# Design review: a minibinder against the bacterial CutA protein

The target is the divalent-cation tolerance protein CutA from bacteria, a small, widely conserved protein linked to tolerance of metal ions such as copper. The chain shown may be one domain of it.

Target sequence: MSQERTAVVVLTTVADEETGDRIARTLVEEHLAACVSRTKVRSTYRWRGKLEDDSEALLVIKSFEDLCPRLERRLAELSSYEVPEFIVLDARGVGASYLAWMSESCPPRA

The site combines several surfaces. Helices supply Glu18, Thr19, Arg22, Ile23, Thr26, Arg74, Glu77 and Leu78. Strands supply Tyr45, Trp47, Lys50, Glu52, Asp54 and Ser55, and loops add Ala15, Asp16, Ser79, Ser80 and Glu82. It is a mixed patch, with a few nonpolar side chains set among many charged ones.

The binder is an 87-residue helical minibinder.

Starting binder sequence: SRKEERRRRNEVLLERLREIMEASRERDPEEYRRVKKVYALLRAANVLGEIDADMVRRALRKNEDASEEFREVLREMLRVNEEFDRQ

Backbone model:
């Protein structure tokens, strides 16, 4: 039974572009994401009492809410970070043709 | 299986890299950044079963200025993966 799926954008960061490329390829190949866009970012944060400032790669992952448990688990396996970022944003609106393509690219769980 | 054994052998060495990375965070920020990138790449590749000797060899070449401790772990990883690549 097809139920309306919630399209999401998932934000995560990884150590550099080369690692980001490898993870992005994996997520698309495994049908956990329709598309993974990447960009360089600078991140400022506190870690173990110290202020850090790092260059990282931001991954913008287009997927569906129903895939998020698998997506989070897979990112935890692949990430070198002790506490990997995993922020899910609901897509308030998605163009119909793009949504159809997304659904074909990463069909529902199982 | 051989793939699982290879992965486990690499995981031991990856843990040593993680320890070097964390020890360098405050004392040697440039070394921290070098090890962090290599660790991230090799960890992801190991989970995927994609580490080979060429990957480790390239990491050694790109990190000529790295600490001897870091380079020694990479050389050991190279030896492990050369052994598996020959089969």
């Amino acid at each position: 039974m097809s139920q309306e799926r919630t399209a999401v954008v998932v934000l995560t960061t990884v150590a550099d572009e080369e690692t980001g490329d490898r993870i992005a390829r994996t997520l698309v190949e495994e049908h956990l994401a329709a598309c993974v866009s990447r960009t360089k970012v600078r991140s400022t944060y506190r870690w173990r009492g110290k202020l850090e400032d790092d260059s990282e790669a931001l991954l913008v992952i287009k997927s569906f809410e129903d895939l998020c448990p698998r997506l989070e688990r897979r990112l935890a396996e692949l990430s070198s970070y002790e506490v990997p970022e995993f922020i899910v944003l609901d897509a308030r609106g998605v163009g119909a043709s793009y949504l159809a393509w997304m659904s074909e690219s990463c069909p529902p769980r199982a | 299986s051989r793939k699982e054994e290879r992965r486990r052998r690499n995981e031991v060495l990856l843990e040593r890299l993680r320890e070097i990375m964390e020890a360098s965070r405050e004392r040697d920020p440039e070394e921290y950044r070098r090890v962090k990138k290599v660790y991230a790449l090799l960890r992801a590749a190991n989970v995927l079963g994609e580490i080979d000797a060429d990957m480790v060899r390239r990491a050694l070449r790109k990190n000529e200025d790295a600490s001897e401790e870091f380079r020694e772990v990479l050389r050991e990883m190279l030896r492990v993966n050369e052994e598996f690549d020959r089969q």

Its second helix provides most of the contacts, with help from the loops on either side. Every structure and every statement about binding here comes from computation; none of it was measured in a laboratory.

Each variant below is compared with the working design, meaning the best one so far.

## 1. Glu26→Asn and Met55→Glu

Binder residue 26 sits in the loop before the second helix, where Glu26 only grazes the target's Lys50. Met55, on the third helix, makes slight contact with the target's Arg22. With Glu26→Asn and Met55→Glu, the binder may well bind the target more avidly, by prediction, and both mutations enter the working design.

Glu55 now forms a salt bridge with Arg22, though it also lies near the target's Glu18, a like charge. Asn26 still just grazes Lys50. Elsewhere, the backbone of binder Leu41 gains a hydrogen bond to Arg22, while binder Arg25 loses its packing on Trp47. The new charge pairing at 55 is a plausible reason for the gain, but the two mutations were not separated.

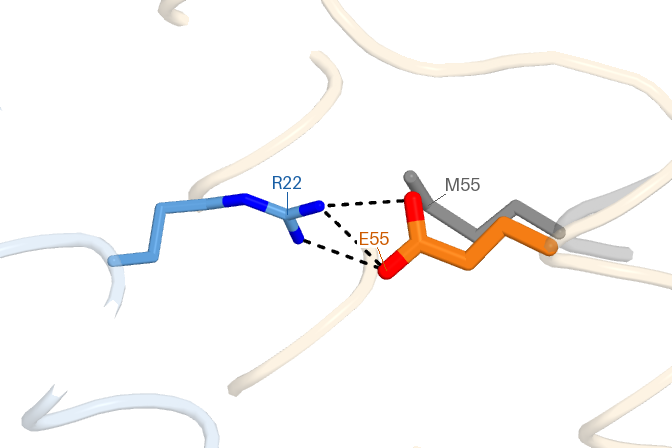
Close-up of Met55→Glu, with the old side chain in gray, the new one in orange and the target's Arg22 in blue. Throughout, dashed lines are the polar contacts of just the one model drawn; the text follows the consensus of the predictions, so the two can differ.

## 2. Leu41→His and Val47→Asn

Both residues lie on the binder's second helix. Leu41 rests against the target's Glu18, and its backbone hydrogen-bonds to Thr19 and Arg22. Val47 packs against Leu78. As for Leu41→His plus Val47→Asn, the binder is predicted to end up binding far worse, so the working design is unchanged.

The variant's placement on the target is too uncertain for its new contacts to be read. One likely factor is polarity: Asn47 would put a polar group where a nonpolar one met Leu78.

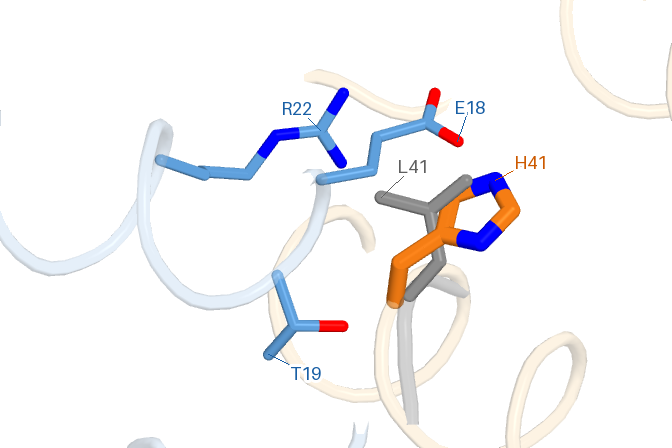
Close-up of Leu41→His, with the target's Glu18, Thr19 and Arg22.

## 3. Ala40→Gln and Glu50→Asp

Ala40, on the second helix, lightly touches the target's Ala15, Thr19 and Ser80. Glu50, in the loop after that helix, holds a salt bridge with Arg22. The entry for Ala40→Gln with Glu50→Asp carries a computed verdict of a severely impaired binder, and neither mutation is kept.

No reliable set of new contacts emerges. Gln40 is much larger than alanine and may crowd the surface there. Asp50 keeps the negative charge on a shorter side chain, and its share of the loss cannot be told apart.

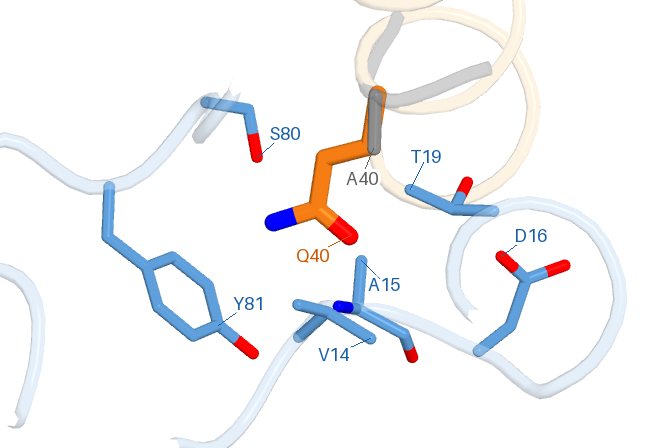
Close-up of Ala40→Gln, laid onto the earlier design's pose, with the target's Ala15, Asp16, Thr19 and Ser80 among the residues drawn.

## 4. Ala40→Asn and Val47→Arg

The same small residue at 40 changes again, this time alongside Val47, whose side chain packs on the target's Leu78. The mutant Ala40→Asn, Val47→Arg is classified by the model as strongly affinity-reducing. The working design carries on without it.

Its pose is not settled enough to show what the new side chains meet. Arg47 would bring a long, charged group to a nonpolar contact, which probably hurts; Asn40, also larger and more polar than alanine, may add to the problem.

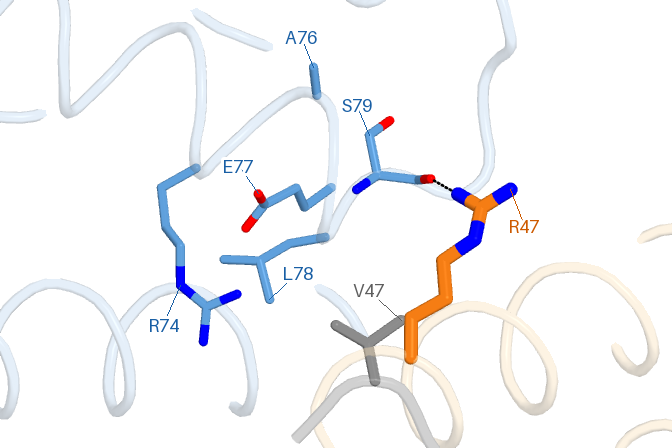
Close-up of Val47→Arg, with the target's Arg74, Glu77 and Leu78 among the residues drawn.

## 5. Leu41→Ala and Leu48→Arg

Leu41 packs on the target's Glu18 and hydrogen-bonds through its backbone to Thr19 and Arg22. Leu48, near the end of the same helix, packs on Arg22, Thr26 and Leu78. Swap in Leu41→Ala and Leu48→Arg and the binder is expected to end up much weaker, so both leucines stay.

The prediction offers no dependable view of the altered interface. Arg48 would place a positive charge close to the target's own Arg22, a likely source of repulsion. Shrinking Leu41 could matter too, but the pair does not reveal how much.

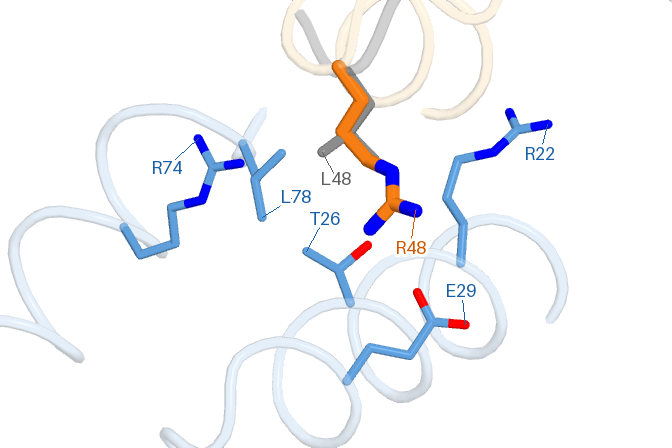
Close-up of Leu48→Arg, laid onto the earlier design's pose, with the target's Arg22, Thr26 and Leu78 among the residues drawn.

## 6. Leu48→Phe and Glu55→Asp

Leu48 is again the nonpolar residue against Arg22, Thr26 and Leu78. Glu55 pairs with Arg22 while lying near the like-charged Glu18. Modelled scoring of Leu48→Phe with Glu55→Asp places the variant far below the working design, which is retained.

How this variant would sit on the target remains unclear. Phe48 is still nonpolar, so its greater bulk is the likelier difficulty at that position. Asp55 preserves the charge but is shorter, and may also weaken the pairing.

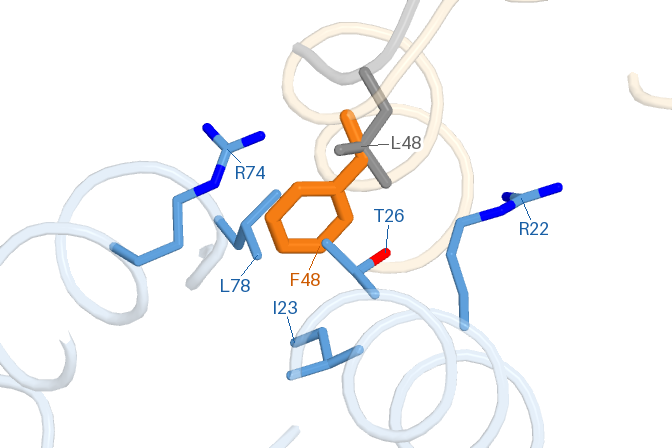
Close-up of Leu48→Phe, laid onto the earlier design's pose, with the target's Arg22, Ile23, Thr26 and Leu78 among the residues drawn.

## 7. Tyr32→Glu and Glu55→Tyr

Tyr32 lies early in the second helix and has no steady contact with the target at this stage. Glu55, on the third helix, forms the salt bridge with Arg22. With Tyr32→Glu and Glu55→Tyr, the binder may well bind the target far less avidly, the model suggests, and neither mutation is adopted.

The new contacts cannot be assigned with any assurance. Tyr55 lacks the negative charge that paired with Arg22, which could explain part of the loss. The known contacts do not account for its full size.

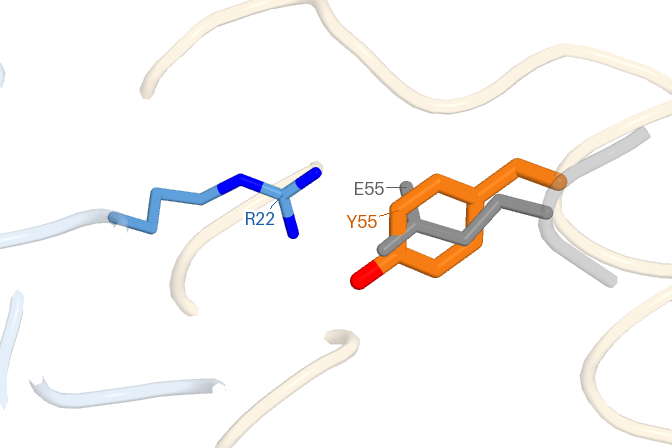
Close-up of Glu55→Tyr, laid onto the earlier design's pose, with the target's Arg22.

## 8. Arg25→Tyr and Val47→Phe

Arg25 is in the loop before the second helix, lightly touching the target's Trp47 and Glu52. Binder Val47 packs on Leu78. As for Arg25→Tyr plus Val47→Phe, the binder is computed to end up binding far worse, and the working design keeps both original residues.

The modelled complex is too doubtful to describe in detail. Phe47 retains nonpolar character but is considerably larger than valine, so poor fit is a reasonable suspicion. Tyr25 also gives up a positive charge near Glu52, and the two effects remain entangled.

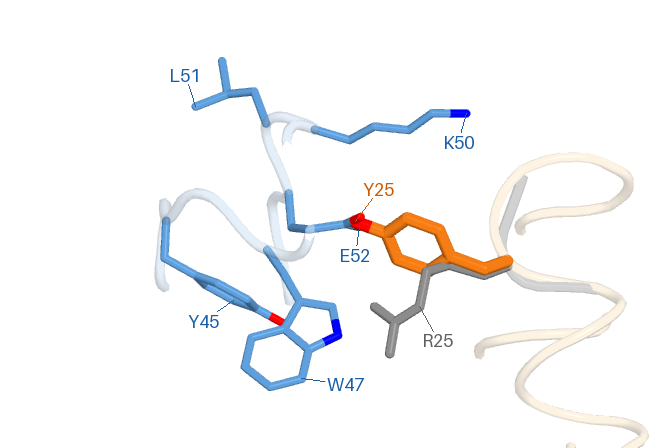
Close-up of Arg25→Tyr, laid onto the earlier design's pose, with the target's Tyr45, Trp47, Lys50 and Glu52 among the residues drawn.

## 9. Tyr32→Ile and Ala45→Glu

Tyr32 still lacks a steady target contact. Ala45, in the middle of the second helix, packs its small side chain on the target's Arg22. The entry for Tyr32→Ile with Ala45→Glu receives a predicted verdict of a severely impaired binder, so neither mutation is carried forward.

The interface cannot be traced with confidence. A glutamate facing Arg22 is sensible chemistry on paper, and Tyr32 had little visible role to lose. The contacts therefore do not explain this result.

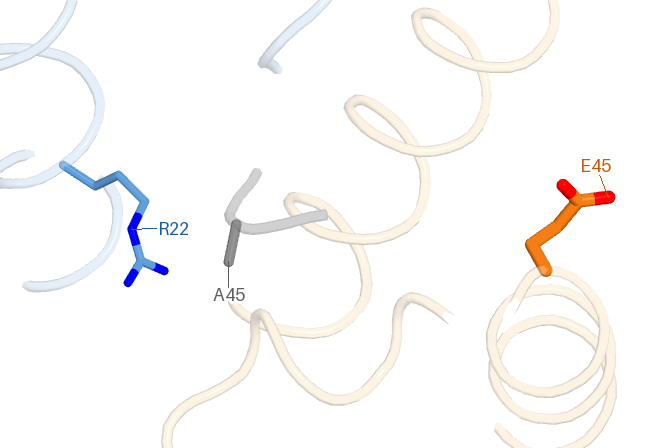
Close-up of Ala45→Glu, laid onto the earlier design's pose, with the target's Arg22.

## 10. Ala40→Trp and Glu50→Arg

Ala40 touches Ala15, Thr19 and Ser80 of the target only lightly, while Glu50 forms a salt bridge with Arg22. The mutant Ala40→Trp, Glu50→Arg is classified in the computed ranking as strongly affinity-reducing, leaving the working design as it was.

There is no trustworthy picture of where the new side chains go. Arg50 would replace an attraction to Arg22 with a repulsion, a probable contributor. Trp40 is also far larger than alanine, so the blame cannot be placed on one mutation.

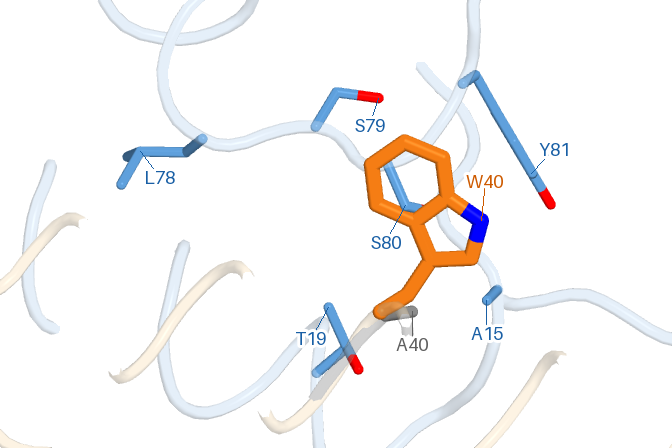
Close-up of Ala40→Trp, laid onto the earlier design's pose, with the target's Ala15, Thr19, Leu78 and Ser80 among the residues drawn.

## 11. Arg25→Phe and Ala45→Val

Arg25 lightly contacts the target's Trp47 and Glu52 from the loop. Ala45 packs on Arg22 from the second helix. Swap in Arg25→Phe and Ala45→Val and the binder is predicted to end up far weaker; both mutations are dropped.

The resulting arrangement is left unresolved. Phe25 removes the positive charge near Glu52, which may cost something even though the original contact was light. Why the fall is so large is not apparent from the contacts.

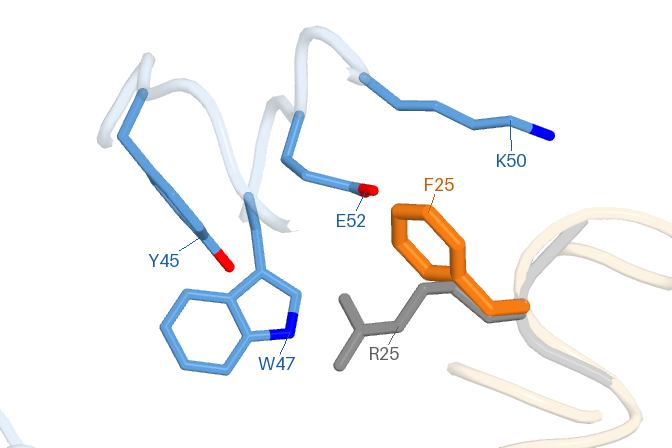
Close-up of Arg25→Phe, laid onto the earlier design's pose, with the target's Tyr45, Trp47, Lys50 and Glu52.

## 12. Ala40→Gln and Leu41→Tyr

These neighbors face the target from the second helix: Ala40 near Ala15, Thr19 and Ser80, and Leu41 against Glu18, with backbone hydrogen bonds to Thr19 and Arg22. Modelled scoring of Ala40→Gln with Leu41→Tyr places the variant far below the working design, which does not change.

Its new contacts are not predicted with enough certainty to interpret. Both replacements are larger and more polar than the originals, so crowding along this stretch is a fair inference, but not one that singles out either residue.

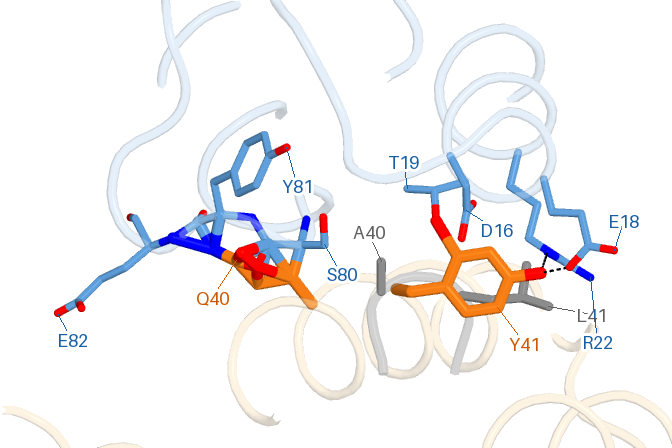
Close-up of Ala40→Gln and Leu41→Tyr, with the target's Glu18, Thr19, Arg22 and Ser80 among the residues drawn.

## 13. Met21→Arg and Arg43→Lys

Met21, on the binder's first helix, has no steady target contact. Arg43, on the second, hydrogen-bonds through its side chain to the backbone of the target's Glu77 and Ser79 and packs on Ser80. With Met21→Arg and Arg43→Lys, the binder may well bind the target more avidly, according to the prediction, and both mutations join the working design.

Arg21 forms a salt bridge with Glu82 and a hydrogen bond to the backbone of Ser80. Lys43 keeps only the bond to Ser79's backbone. Binder Arg25 packs on Trp47 again, whereas binder Lys62 loses a salt bridge with Glu18 and binder Glu22 now lies near the like-charged Glu82. Arg21's new charge pairing likely helps, though the pair was not split.

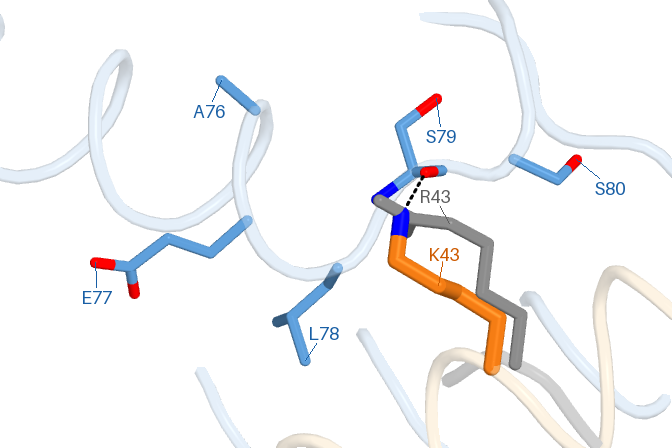
Close-up of Arg43→Lys, with the target's Glu77, Leu78, Ser79 and Ser80 among the residues drawn.

## 14. Arg25→Gln and Val47→Lys

Arg25 now packs on the target's Trp47, and binder Val47 packs on Glu77 and Leu78. As for Arg25→Gln plus Val47→Lys, the binder is expected to end up binding far worse, so the working design retains Arg25 and Val47.

The model does not commit to a clear binding arrangement. Lys47 would set a charged group against Leu78, which is likely unfavorable, even with the oppositely charged Glu77 nearby. Gln25 also loses its predecessor's positive charge.

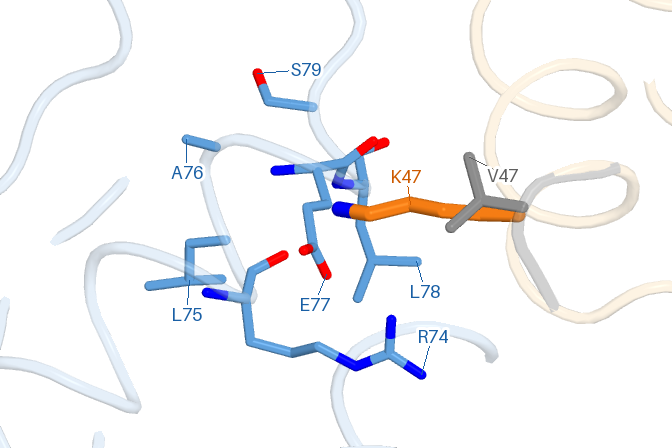
Close-up of Val47→Lys, laid onto the earlier design's pose, with the target's Arg74, Glu77 and Leu78 among the residues drawn.

## 15. Ala44→Val and Ala45→Glu

Two adjacent alanines on the second helix change together. Ala44 lightly touches the target's Arg22 and Leu78, and Ala45 lightly touches Arg22. The entry for Ala44→Val with Ala45→Glu earns a computed verdict of an improved binder, and both mutations are carried forward.

Val44 packs on Arg22, Ile23 and Leu78, while Glu45 packs on Arg22 and forms a salt bridge with it. Binder Tyr32 also packs on Asp54. In exchange, Leu41's backbone loses its bond to Arg22, and Leu48 no longer packs on Arg22 or Thr26. Added nonpolar contact and a matched charge offer a plausible joint reason. Glu45 appeared earlier beside Ile32 with a very different result, so its setting appears to matter.

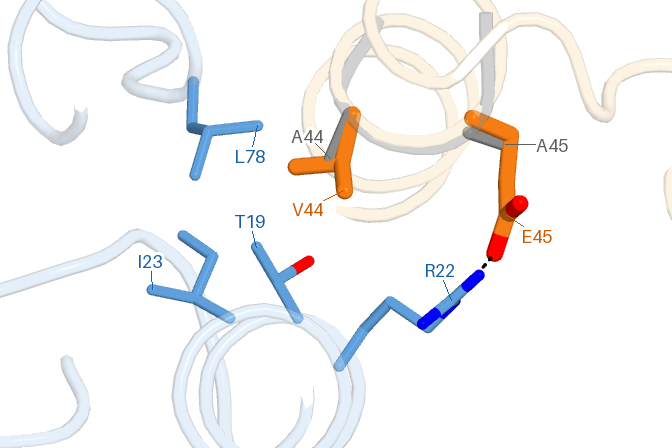
Close-up of Ala44→Val and Ala45→Glu, with the target's Thr19, Arg22, Ile23 and Leu78.

## 16. Ala40→Gln and Val44→Ile

Ala40 now packs on the target's Thr19. Val44 packs on Arg22, Ile23 and Leu78. The mutant Ala40→Gln, Val44→Ile is classified by prediction as strongly affinity-reducing, and the working design keeps Ala40 and Val44.

The variant's contacts cannot be stated reliably. Ile44 is only slightly larger than valine and equally nonpolar, whereas Gln40 is a greater change in size and polarity. Gln40 is therefore the likelier problem, but this variant does not prove it.

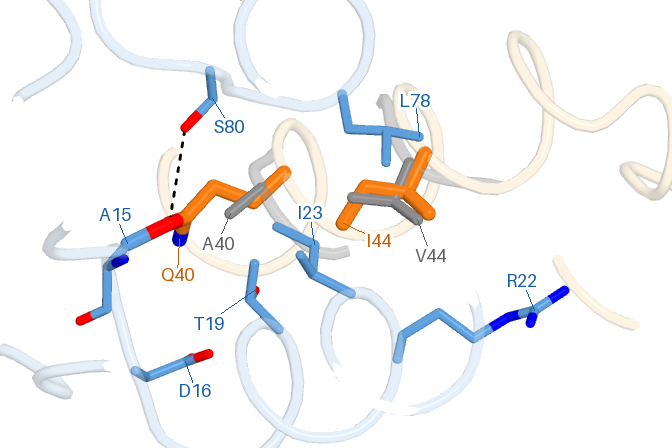
Close-up of Val44→Ile and Ala40→Gln, with the target's Thr19, Arg22, Ile23 and Leu78 among the residues drawn.

## 17. Tyr32→Phe and Leu41→Phe

Tyr32 now hydrogen-bonds to the target's Asp54 and packs on it. Leu41 packs on Glu18. Swap in Tyr32→Phe and Leu41→Phe and the binder is predicted to end up binding much like the working design, which is kept in preference to the variant.

Phe32 lacks the hydroxyl group and merely brushes Asp54. Phe41 packs on both Glu18 and Arg22, and its backbone hydrogen-bonds to Thr19; binder Lys36 also packs on Ala15. The gains around 41 may offset the loss at 32.

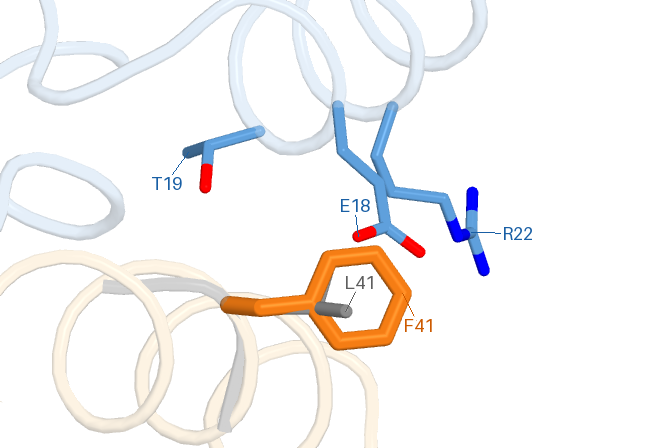
Close-up of Leu41→Phe, with the target's Glu18, Thr19 and Arg22.

## 18. Asn26→Glu and Lys43→Arg

Asn26, in the loop before the second helix, hydrogen-bonds to the target's Glu52. Lys43 hydrogen-bonds through its side chain to the backbone of Ser79. Modelled scoring of Asn26→Glu with Lys43→Arg places the variant plainly below the working design, so Asn26 and Lys43 remain.

Glu26 packs on Lys50 and forms a salt bridge with it, but lies near Glu52, a like charge. Arg43 keeps the bond to Ser79's backbone and adds packing on Ser80. Repulsion at Glu52, along with the lost hydrogen bond, may outweigh those gains.

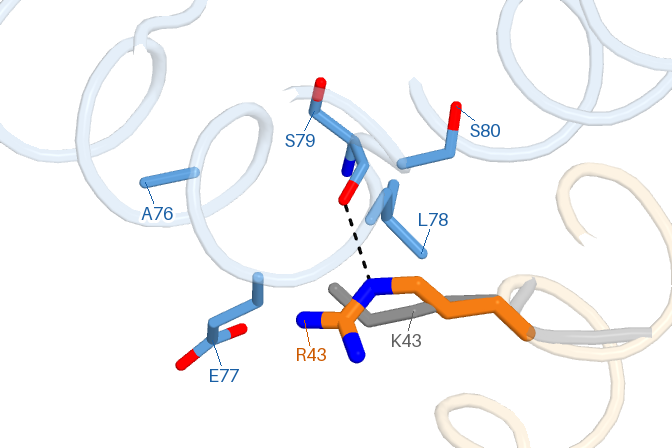
Close-up of Lys43→Arg, with the target's Glu77, Leu78, Ser79 and Ser80 among the residues drawn.

## The final design

The best design overall is the one reached with Ala44→Val and Ala45→Glu. It also carries Met21→Arg, Glu26→Asn, Arg43→Lys and Met55→Glu, and is predicted to bind far better than the starting binder.

Final binder sequence: SRKEERRRRNEVLLERLREIREASRNRDPEEYRRVKKVYALLKVENVLGEIDADEVRRALRKNEDASEEFREVLREMLRVNEEFDRQ

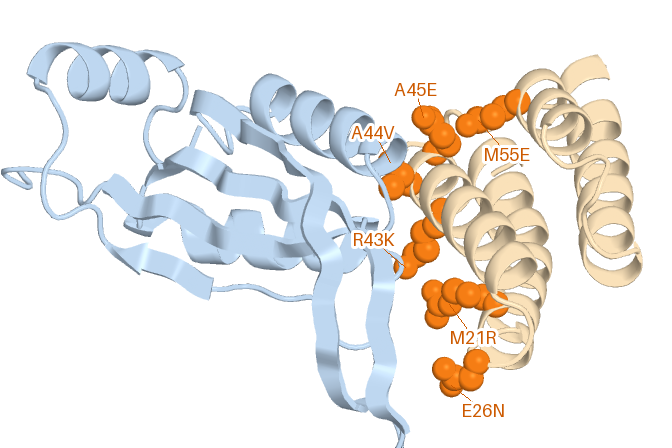
The whole final complex, with the target in pale blue, the binder in pale orange and the side chains that differ from the start as orange spheres.

## What this target wants from a binder

The predictions favor a second helix with a small, nonpolar face. Position 40 is best left as alanine: Gln, Asn and Trp all accompany large predicted losses, though always beside another mutation. Valine suits 47, near Leu78, where polar, charged and bulkier replacements all fare badly in pairs. Leucine at 48 is favored over Arg or Phe, with the same caution. Position 44 gains from valine in the company of Glu45. Position 41 tolerates Leu or Phe, while His, Ala and Tyr appear only in much weaker pairs.

Around that face, charge should match the target. Arg22 favors negative partners, with Glu45 and Glu50 pairing with it in the final model. Glu55 came in with an early gain but is not among the final contacts, so its lasting value is uncertain. Arg18 and Arg21 answer Glu82, Arg25 answers Glu52, and Lys36 answers Asp54. Asn26 and Lys43 look preferable to Glu26 and Arg43, though they were never tested apart. Tyr32 can hydrogen-bond to Asp54, but Phe32 was tolerated alongside Phe41.

The main things to avoid are bulk at 40, charge at 47 or 48, and positive charge facing Arg22. Testing the paired mutations singly would show which of these lessons stand on their own.